The target is Mth938-like domain-containing protein, and the binder is a nanobody of 125 residues. The site is an exposed target strand together with the helices and loops that flank it.

Target sequence: MKITHYSFGKIVVDGNEYTQDLIVFPDKIFPSWWRKEGHCLCIEDLAEVLKNNVNILVVGTGAYERMRVPASLIEELKQKGIETFVSNTEKAVDLFNQFMDEGKNVAGAFHLTC

Starting nanobody: DVQLVESGGGLVQPGGSLRLSCAASGRTFSLLIMGWFRQAPGKEREFVVAILPDGGTEDAVSLEGRFTISRDNAKNTVYLQINSLRPEDTAVYYCASSNILLKSSARGAEEYLYWGQGTLVTVSS

Backbone model:
């Protein structure tokens, strides 16, 4: 799985274009990722991540960083064996690709717009 | 799993300089935001400076640029250079780190997941 492009509201993964928020796994994509609180990420929003037994989660908070990720959520994920990194979506895409290049079991949860 | 140990604190004269070090354990140091906070006697902990993985920095405006952060990823170490020391700089200085790599979050102590035990800096009057 390789992300070749990101811009506001658009991501290209393995040659396929997506315009809705998504979760990218090493071997599949969870499209149309919807969150309970649009402005604040919670553990319930990450059920697909938990099902797939990844070791690293990269969260893209939007181009303008409008999605909040509480430190307590990162601690909760750590207790479940998931090391989590949070940045704006452009940098999150770069970090996801870096972990994939290193052969890590990483998921990327990307907010594509604000 | 990130452990942080500060060193380099001590007694200094006003107008002097001091360099603090923070040694980090763990394999993800180069991917973390690193920050310095301080707490003077009877005061709340306050933000000093932070450095992002890309080298960008955020500093407290009230400190007038006297505090400079740098990092050495090969040594898993972050430094705080303090110049033109004043008696009001007397405090315990804390190193902190976070996986929340947002410049907008760098000033908030609640955004930092890992903390050192602190090193005391005393500026004699």
């Amino acid at each position: 799985m390789k992300i070749t492009h990101y811009s506001f509201g658009k991501i290209v993964v393995d040659g396929n274009e997506y315009t809705q928020d998504l979760i990218v796994f090493p071997d599949k994509i969870f499209p149309s990722w919807w969150r309970k609180e649009g402005h604040c990420l919670c553990i319930e929003d990450l059920a697909e991540v938990l099902k797939n037994n990844v070791n690293i989660l990269v969260v893209g908070t939007g181009a303008y960083e409008r999605m909040r990720v509480p430190a307590s959520l990162i601690e909760e994920l750590k207790q479940k064996g998931i090391e989590t990194f949070v940045s704006n979506t452009e940098k999150a895409v770069d970090l996801f690709n870096q972990f994939m290049d290193e052969g890590k079991n990483v998921a990327g949860a990307f907010h594509l717009t604000c | 799993d990130v452990q942080l140990v500060e060193s380099g604190g001590g007694l200094v004269q006003p107008g002097g300089s001091l360099r603090l070090s923070c040694a980090a354990s763990g394999r993800t140091f180069s991917l973390l935001i690193m920050g310095w906070f301080r707490q003077a006697p009877g005061k709340e902990r306050e933000f000093v400076v932070a450095i992002l993985p890309d080298g960008g920095t955020e500093d407290a405006v009230s400190l007038e640029g006297r505090f400079t952060i740098s990092r050495d990823n090969a040594k898993n170490t972050v430094y705080l250079q303090i110049n033109s020391l004043r008696p009001e700089d007397t405090a315990v200085y804390y190193c902190a780190s976070s996986n929340i790599l947002l410049k907008s979050s760098a000033r908030g102590a609640e955004e930092y997941l890992y903390w050192g035990q602190g090193t005391l800096v005393t500026v004699s009057s």

Every structure and outcome here is a computed prediction, with no experiment behind it. Residues are numbered sequentially along each chain, not by an antibody scheme.

At the start, the binder's CDR3 pairs with the strand through backbone hydrogen bonds from N99 and L101 to target V86. CDR1 rests on target F85 and F99, while binder D1 and D54 form salt bridges with target K78 and K91, respectively. Each step makes substitutions in the running best nanobody and is compared with it.

## Step 1: N99M

In CDR3, N99 hydrogen-bonds to the backbone of target T84 and lies against target F85. Methionine here is predicted to diminish binding sharply. No reliable pose emerges, perhaps because the longer, nonpolar side chain cannot fit beside the paired strands.

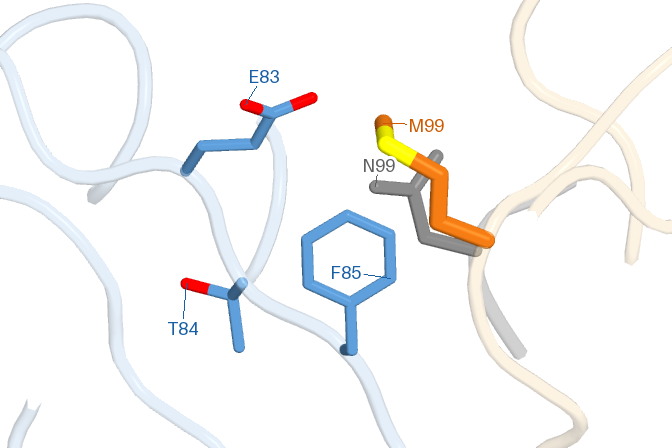
N99M overlaid on the earlier pose, with the old side chain gray, the new one orange, and target E83, T84 and F85 blue. The close-ups each come from a single predicted structure, whose polar contacts are dashed; the description keeps to bonds found in a majority of the models.

## Step 2: D54Y and L101I

D54Y replaces the CDR2 partner of target K91, and L101I reshapes a CDR3 side chain touching target V86. Predicted affinity is far lower. The binder cannot be placed with confidence; either the missing charge or isoleucine's branching near the backbone could be responsible.

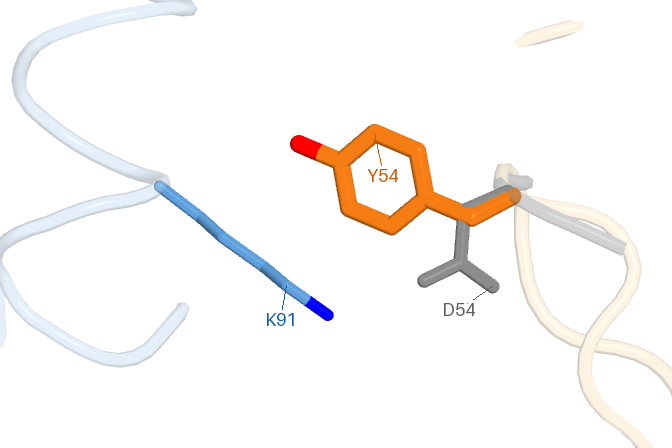
D54Y overlaid on the earlier pose, beside target K91.

## Step 3: L101Y and Y114Q

Both substitutions are in CDR3, where L101 sits against target V86 and Y114 only grazes target K78. The modelled interface deteriorates badly, leaving no dependable pose. Tyrosine may be too bulky at 101, though its effect is not isolated.

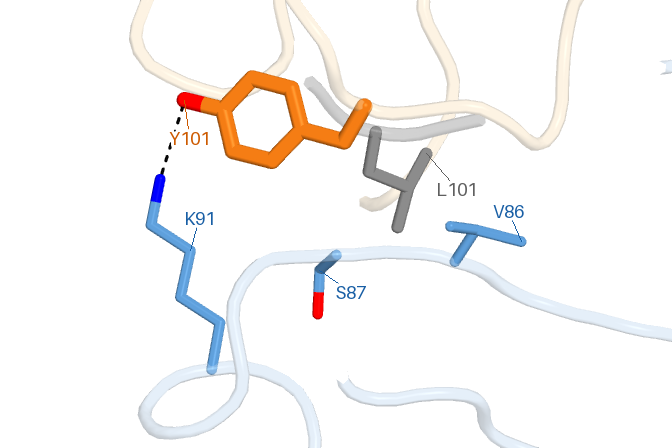
L101Y with target V86, S87 and K91.

## Step 4: S105R

S105, a CDR3 residue without a lasting target contact, becomes arginine. This is predicted to boost binding, and S105R is carried forward. R105 hydrogen-bonds to the backbone of target V69, suggesting that its length lets it reach a loop that serine cannot.

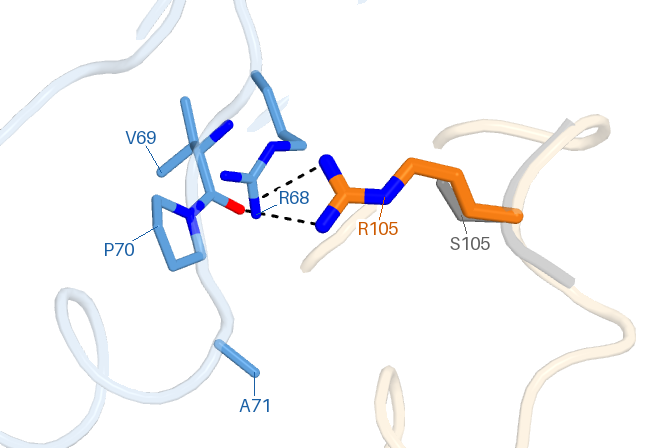
S105R with target R68, V69, P70 and A71.

## Step 5: N99T and Y114F

Binder N99 bonds to the target strand, and in the running best Y114 both touches and hydrogen-bonds to target K78. With threonine and phenylalanine in their places, predicted affinity is about the same, so neither is kept.

T99 preserves asparagine's contacts, including the bond to target T84, probably because it too is small and polar. F114 lacks the hydroxyl and hardly meets target K78, which suggests that bond is dispensable.

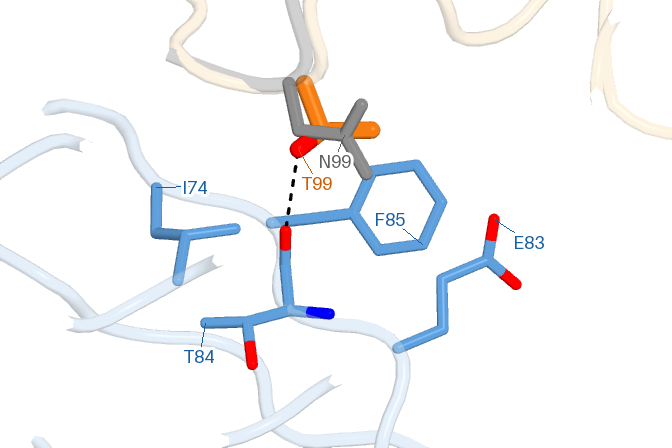
N99T with target I74, E83, T84 and F85.

## Step 6: L102N and Y114R

In CDR3, L102 rests on target E65 and S87, while Y114 engages target K78. Their replacement leaves the modelled interaction essentially unchanged, and the running best stands.

N102 keeps leucine's neighbours and adds a hydrogen bond to target E65, and R114 forms a salt bridge with target E75. Losses elsewhere, including the salt bridge from binder D1 to target K78, may cancel these gains.

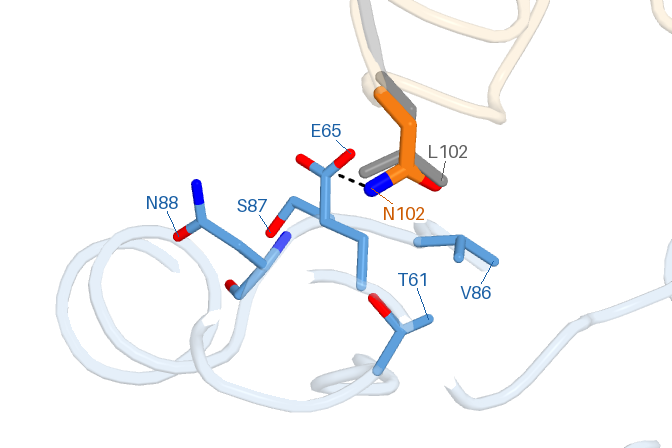
L102N with target T61, E65 and S87.

## Step 7: T28R and I33S

In CDR1, T28 touches target F85 and I33 has no stable target partner. The two substitutions are expected to enhance affinity, and both join the running best.

R28 forms a salt bridge with target E83 and lies across target F85 and F99, despite the nearby positive charge of target K104. Binder R27 also pairs with E83. Arginine's long stem and charged tip plausibly suit this aromatic and acidic patch, but I33S may contribute too.

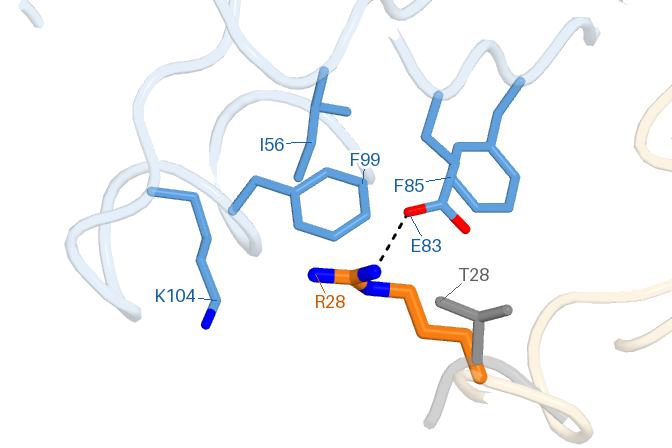
T28R with target E83, F85, F99 and K104.

## Step 8: L32N, D54N and Y114V

L32 in CDR1 brushes target F85, D54 pairs with target K91, and Y114 hydrogen-bonds to target K78. After all three change, the modelled interaction gets much weaker. N32 and V114 hold no steady contacts, and neutral N54 scarcely reaches the lysine. The lost salt bridge is one likely cause among several.

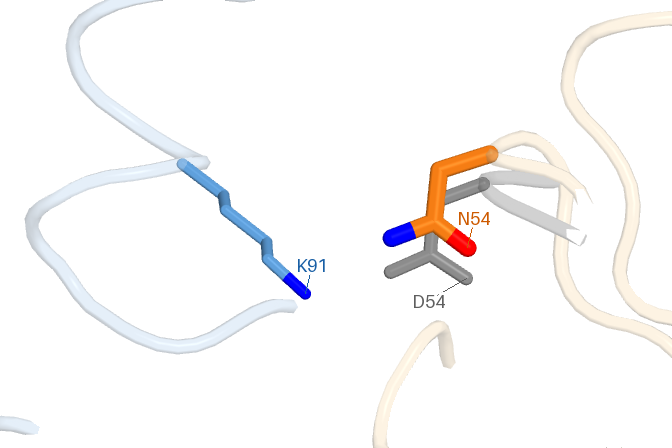
D54N with target K91.

## Step 9: E58L and K103E

These substitutions remove a charge in CDR2 and reverse one in CDR3, at positions with no persistent target contact. Predicted affinity hardly moves, and the pair is dropped. The new side chains also stay clear of the target, which probably explains the lack of effect.

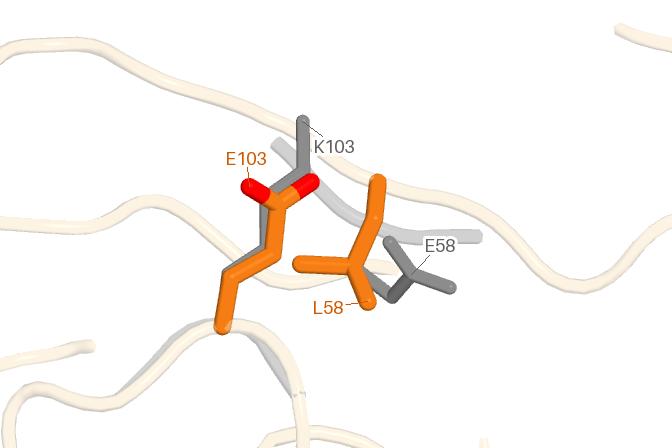
E58L and K103E, with no target residue near enough to draw.

## Step 10: L31Q, D54W and L102N

L31 in CDR1 covers target F85, L95 and F99, D54 pairs with target K91, and L102 meets target E65 and S87. The combination is expected to reduce affinity.

Q31 loses touch with target F85, and W54 lies against the lysine without a salt bridge. N102 hydrogen-bonds to target T61 and E65, apparently too little to offset a lost charge pair and a polar group on a hydrophobic patch.

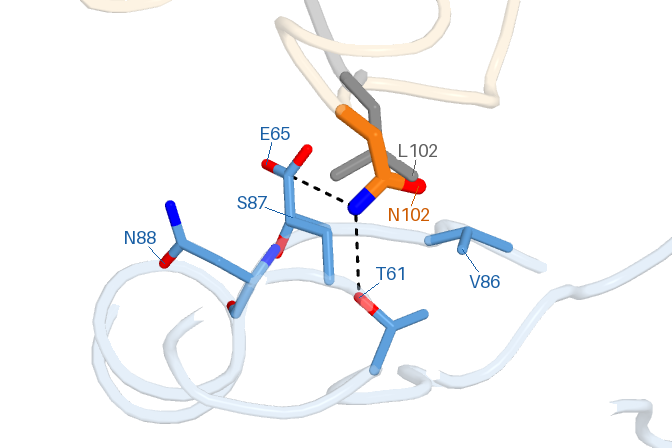
L102N with target T61, E65, S87 and N88.

## Step 11: K103E and G108Q

Neither K103 nor G108 in CDR3 has a regular target partner. Changing them has no clear effect on predicted binding, so the running best is retained. E103 just skims target E65 and Q108 makes no steady contact, consistent with both lying outside the core interface.

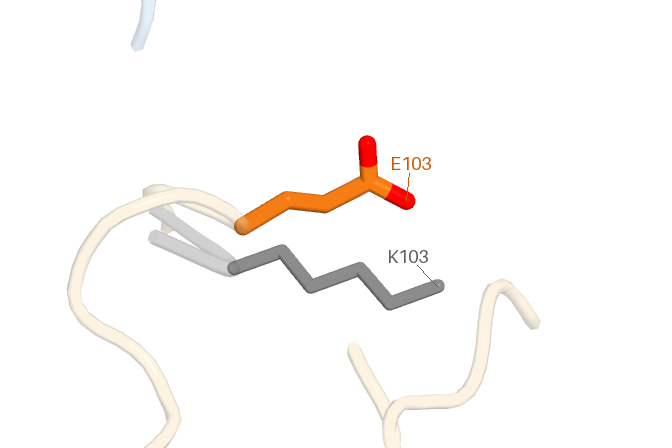
K103E, with no target residue within drawing range.

## Step 12: L102F and L113I

Two CDR3 leucines change: L102 against target E65 and S87, and L113 against target A71 and I74. Predicted affinity is much lower. F102 adds contact with target V86, while I113 trades target A71 for E75. The contacts alone do not explain so large a drop.

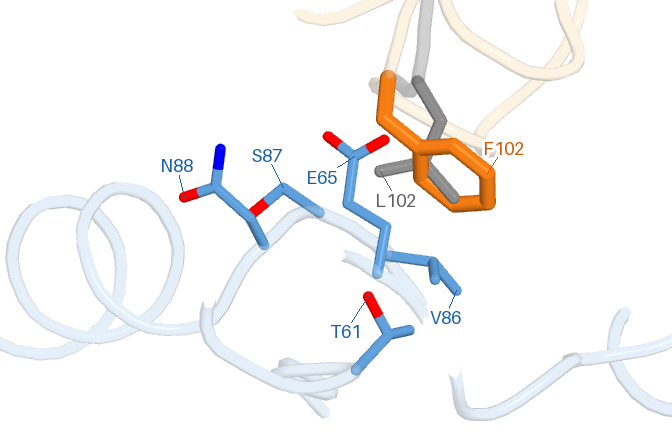
L102F with target E65, V86 and S87.

## Step 13: N99V and L113F

N99V removes the amide beside target T84, and L113F enlarges the residue on target A71 and I74. The modelled interface deteriorates.

V99 keeps the backbone pairing but loses the hydrogen bond to target T84. F113 extends to target E75, and binder I100 loses contact with target A71. The missing bond or crowding along the helix could be to blame.

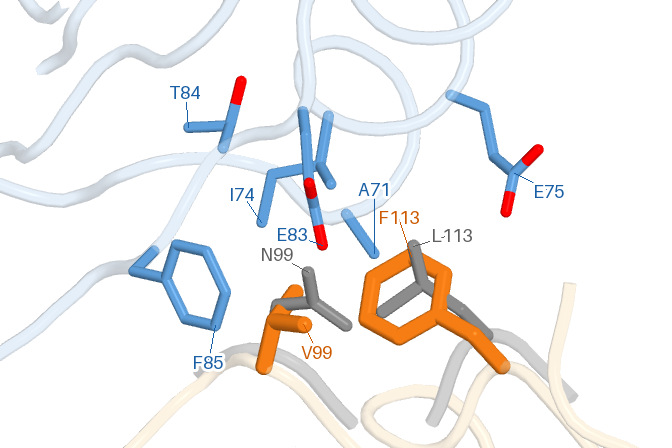
N99V and L113F with target A71, I74, E75, T84 and F85.

## Step 14: I100L and L113W

I100 and L113 in CDR3 share the helical patch at target A71 and I74. Leucine and tryptophan in their places are predicted to diminish binding greatly. No trustworthy pose remains to inspect, but the patch may not accommodate a large ring or altered branching.

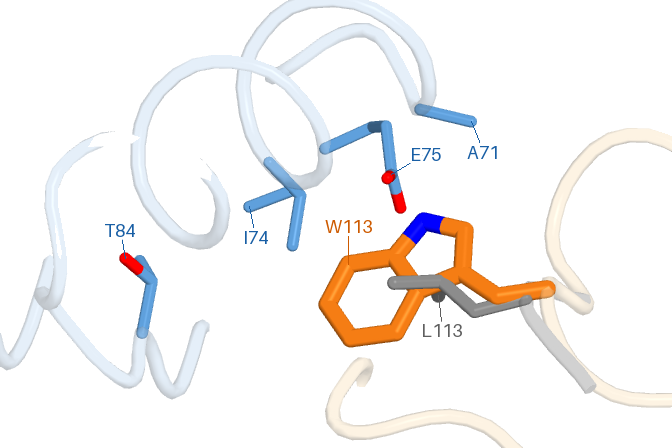
L113W with target A71, I74, E75 and T84.

## Step 15: R28N, L31I and N99I

All three original residues touch target F85; R28 also pairs with target E83, and N99 bonds to target T84. The modelled interaction gets far weaker, and the binder's placement becomes uncertain. Disturbing charge, shape and hydrogen bonding around one aromatic ring is probably too much at once.

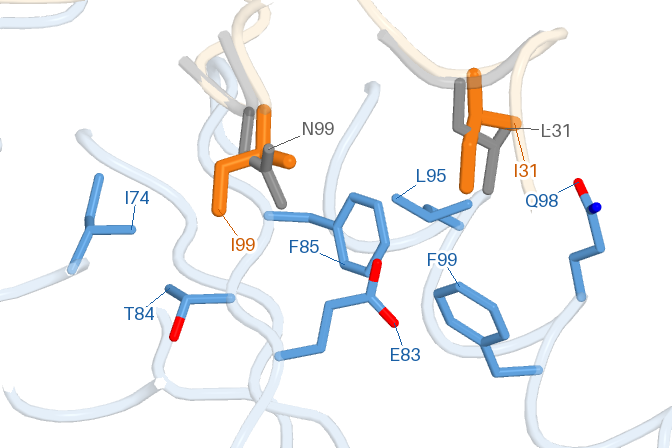
N99I and L31I with target T84, F85, L95 and F99.

## Step 16: N99S and L101W

This step alters both binder residues whose backbones pair with target V86. Predicted affinity is lower. S99 retains asparagine's contacts, whereas W101 keeps its backbone bond but moves its packing from target V86 to S87, K91 and L95. That shift makes tryptophan the likelier cause, without clearing serine.

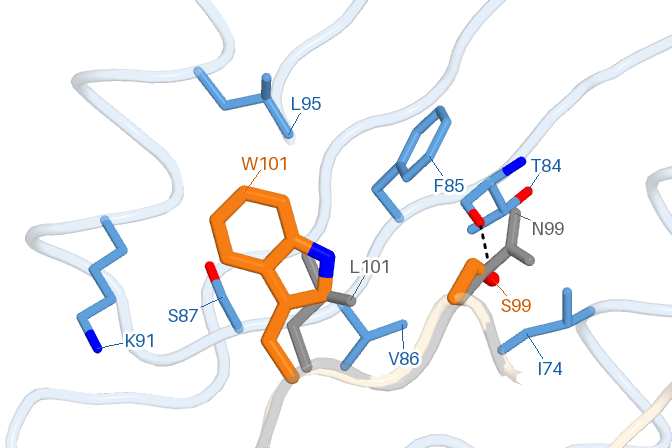
N99S and L101W with target T84, V86, S87, K91 and L95.

## Step 17: E58L, G108Q and E111D

Binder E58 and G108 lack steady target contacts, while E111 in CDR3 forms a salt bridge with target R68. Together the substitutions are predicted to boost binding, and all three enter the running best.

L58 and Q108 remain off the interface, and the shorter D111 gives up the salt bridge and only grazes target A71. Binder R105 switches from the backbones of target E65 and M67 to that of V69. These contacts offer no clear explanation. E58L and G108Q each changed little alongside K103E, which points toward E111D or the combination.

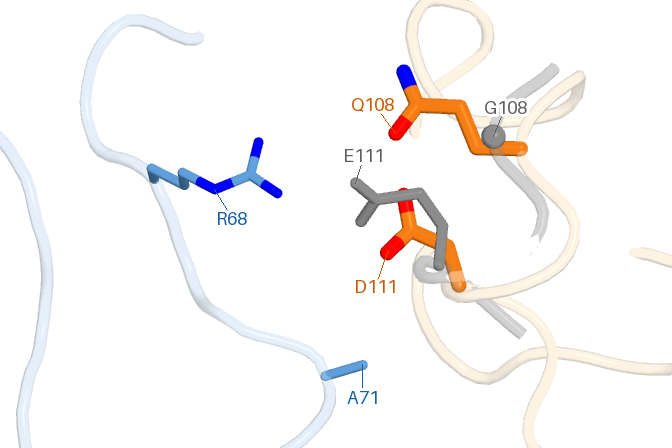
E111D and G108Q with target R68 and A71.

## Step 18: L102F

L102, still against target E65 and S87, now becomes phenylalanine on its own. This is expected to reduce affinity severely. F102 keeps both contacts and adds target V86, so touching more residues does not ensure a better fit. The ring may strain the neighbouring strand pairing, and could account for the drop in step 12.

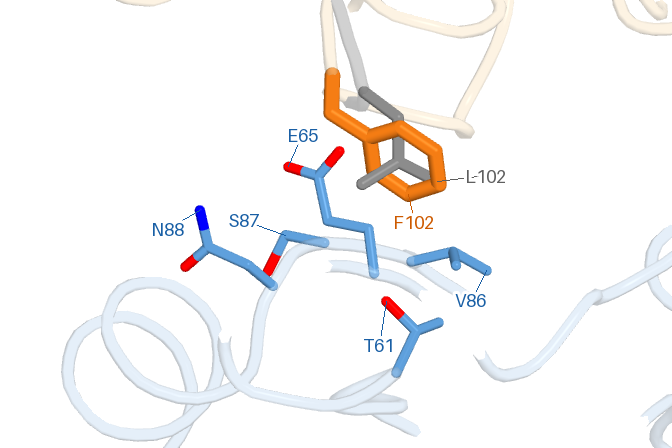
L102F with target T61, E65, V86 and S87.

## Step 19: L31M and N99D

L31 sits on target F85, L95 and F99, and N99 bonds to the backbone of target T84. With methionine and aspartate there, the modelled interface deteriorates markedly.

M31 exchanges target F85 for Q98, and D99 loses the bond to target T84. Charged aspartate cannot donate a hydrogen bond to a backbone carbonyl, a plausible cause, although M31 may share the blame.

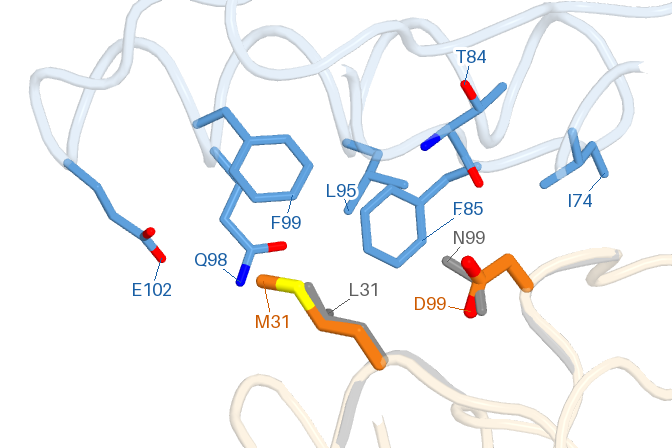
L31M and N99D with target T84, F85, L95, Q98 and F99.

## The resulting design

The overall best design comes from step 17 and carries T28R, I33S, E58L, S105R, G108Q and E111D. Its predicted affinity is far higher than that of the starting nanobody, and its interface is modelled with confidence.

Final nanobody: DVQLVESGGGLVQPGGSLRLSCAASGRRFSLLSMGWFRQAPGKEREFVVAILPDGGTLDAVSLEGRFTISRDNAKNTVYLQINSLRPEDTAVYYCASSNILLKSRARQAEDYLYWGQGTLVTVSS

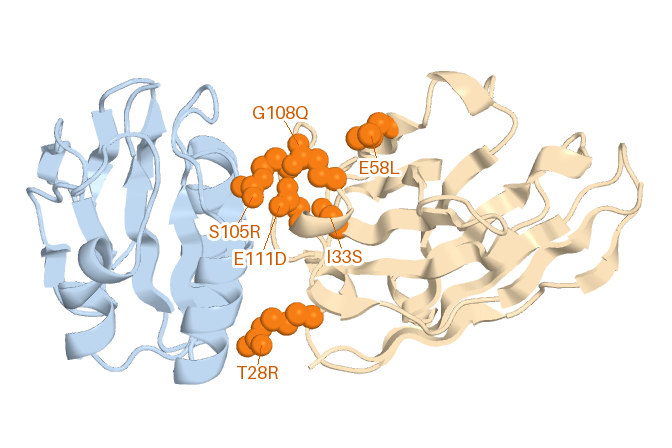
The whole final complex, with the target pale blue, the binder pale orange, and side chains that differ from the start as orange spheres.

## What this target wants

The predictions favor a CDR3 paired with target V86 through the backbones of binder positions 99 and 101. Position 99 does best with a small hydrogen-bond donor for target T84, such as asparagine or threonine. Aliphatic residues suit the positions around it: isoleucine at 100 and leucine at 101, 102 and 113, with asparagine apparently tolerated at 102.

Beyond that core, the predictions favor leucine at binder position 31 on the hydrophobic patch, arginine at 28 beside target E83, aspartate at 54 opposite target K91, and arginine at 105 to reach the target's loop backbone. Binder positions 58, 103, 108 and 114 appear more permissive.

The clearest things to avoid are methionine at 99 and phenylalanine at 102, each predicted to be very damaging alone. Combined substitutions also argue, less directly, against other nonpolar or acidic residues at 99, aromatic rings at 101 or 113, and losing the negative charge at 54.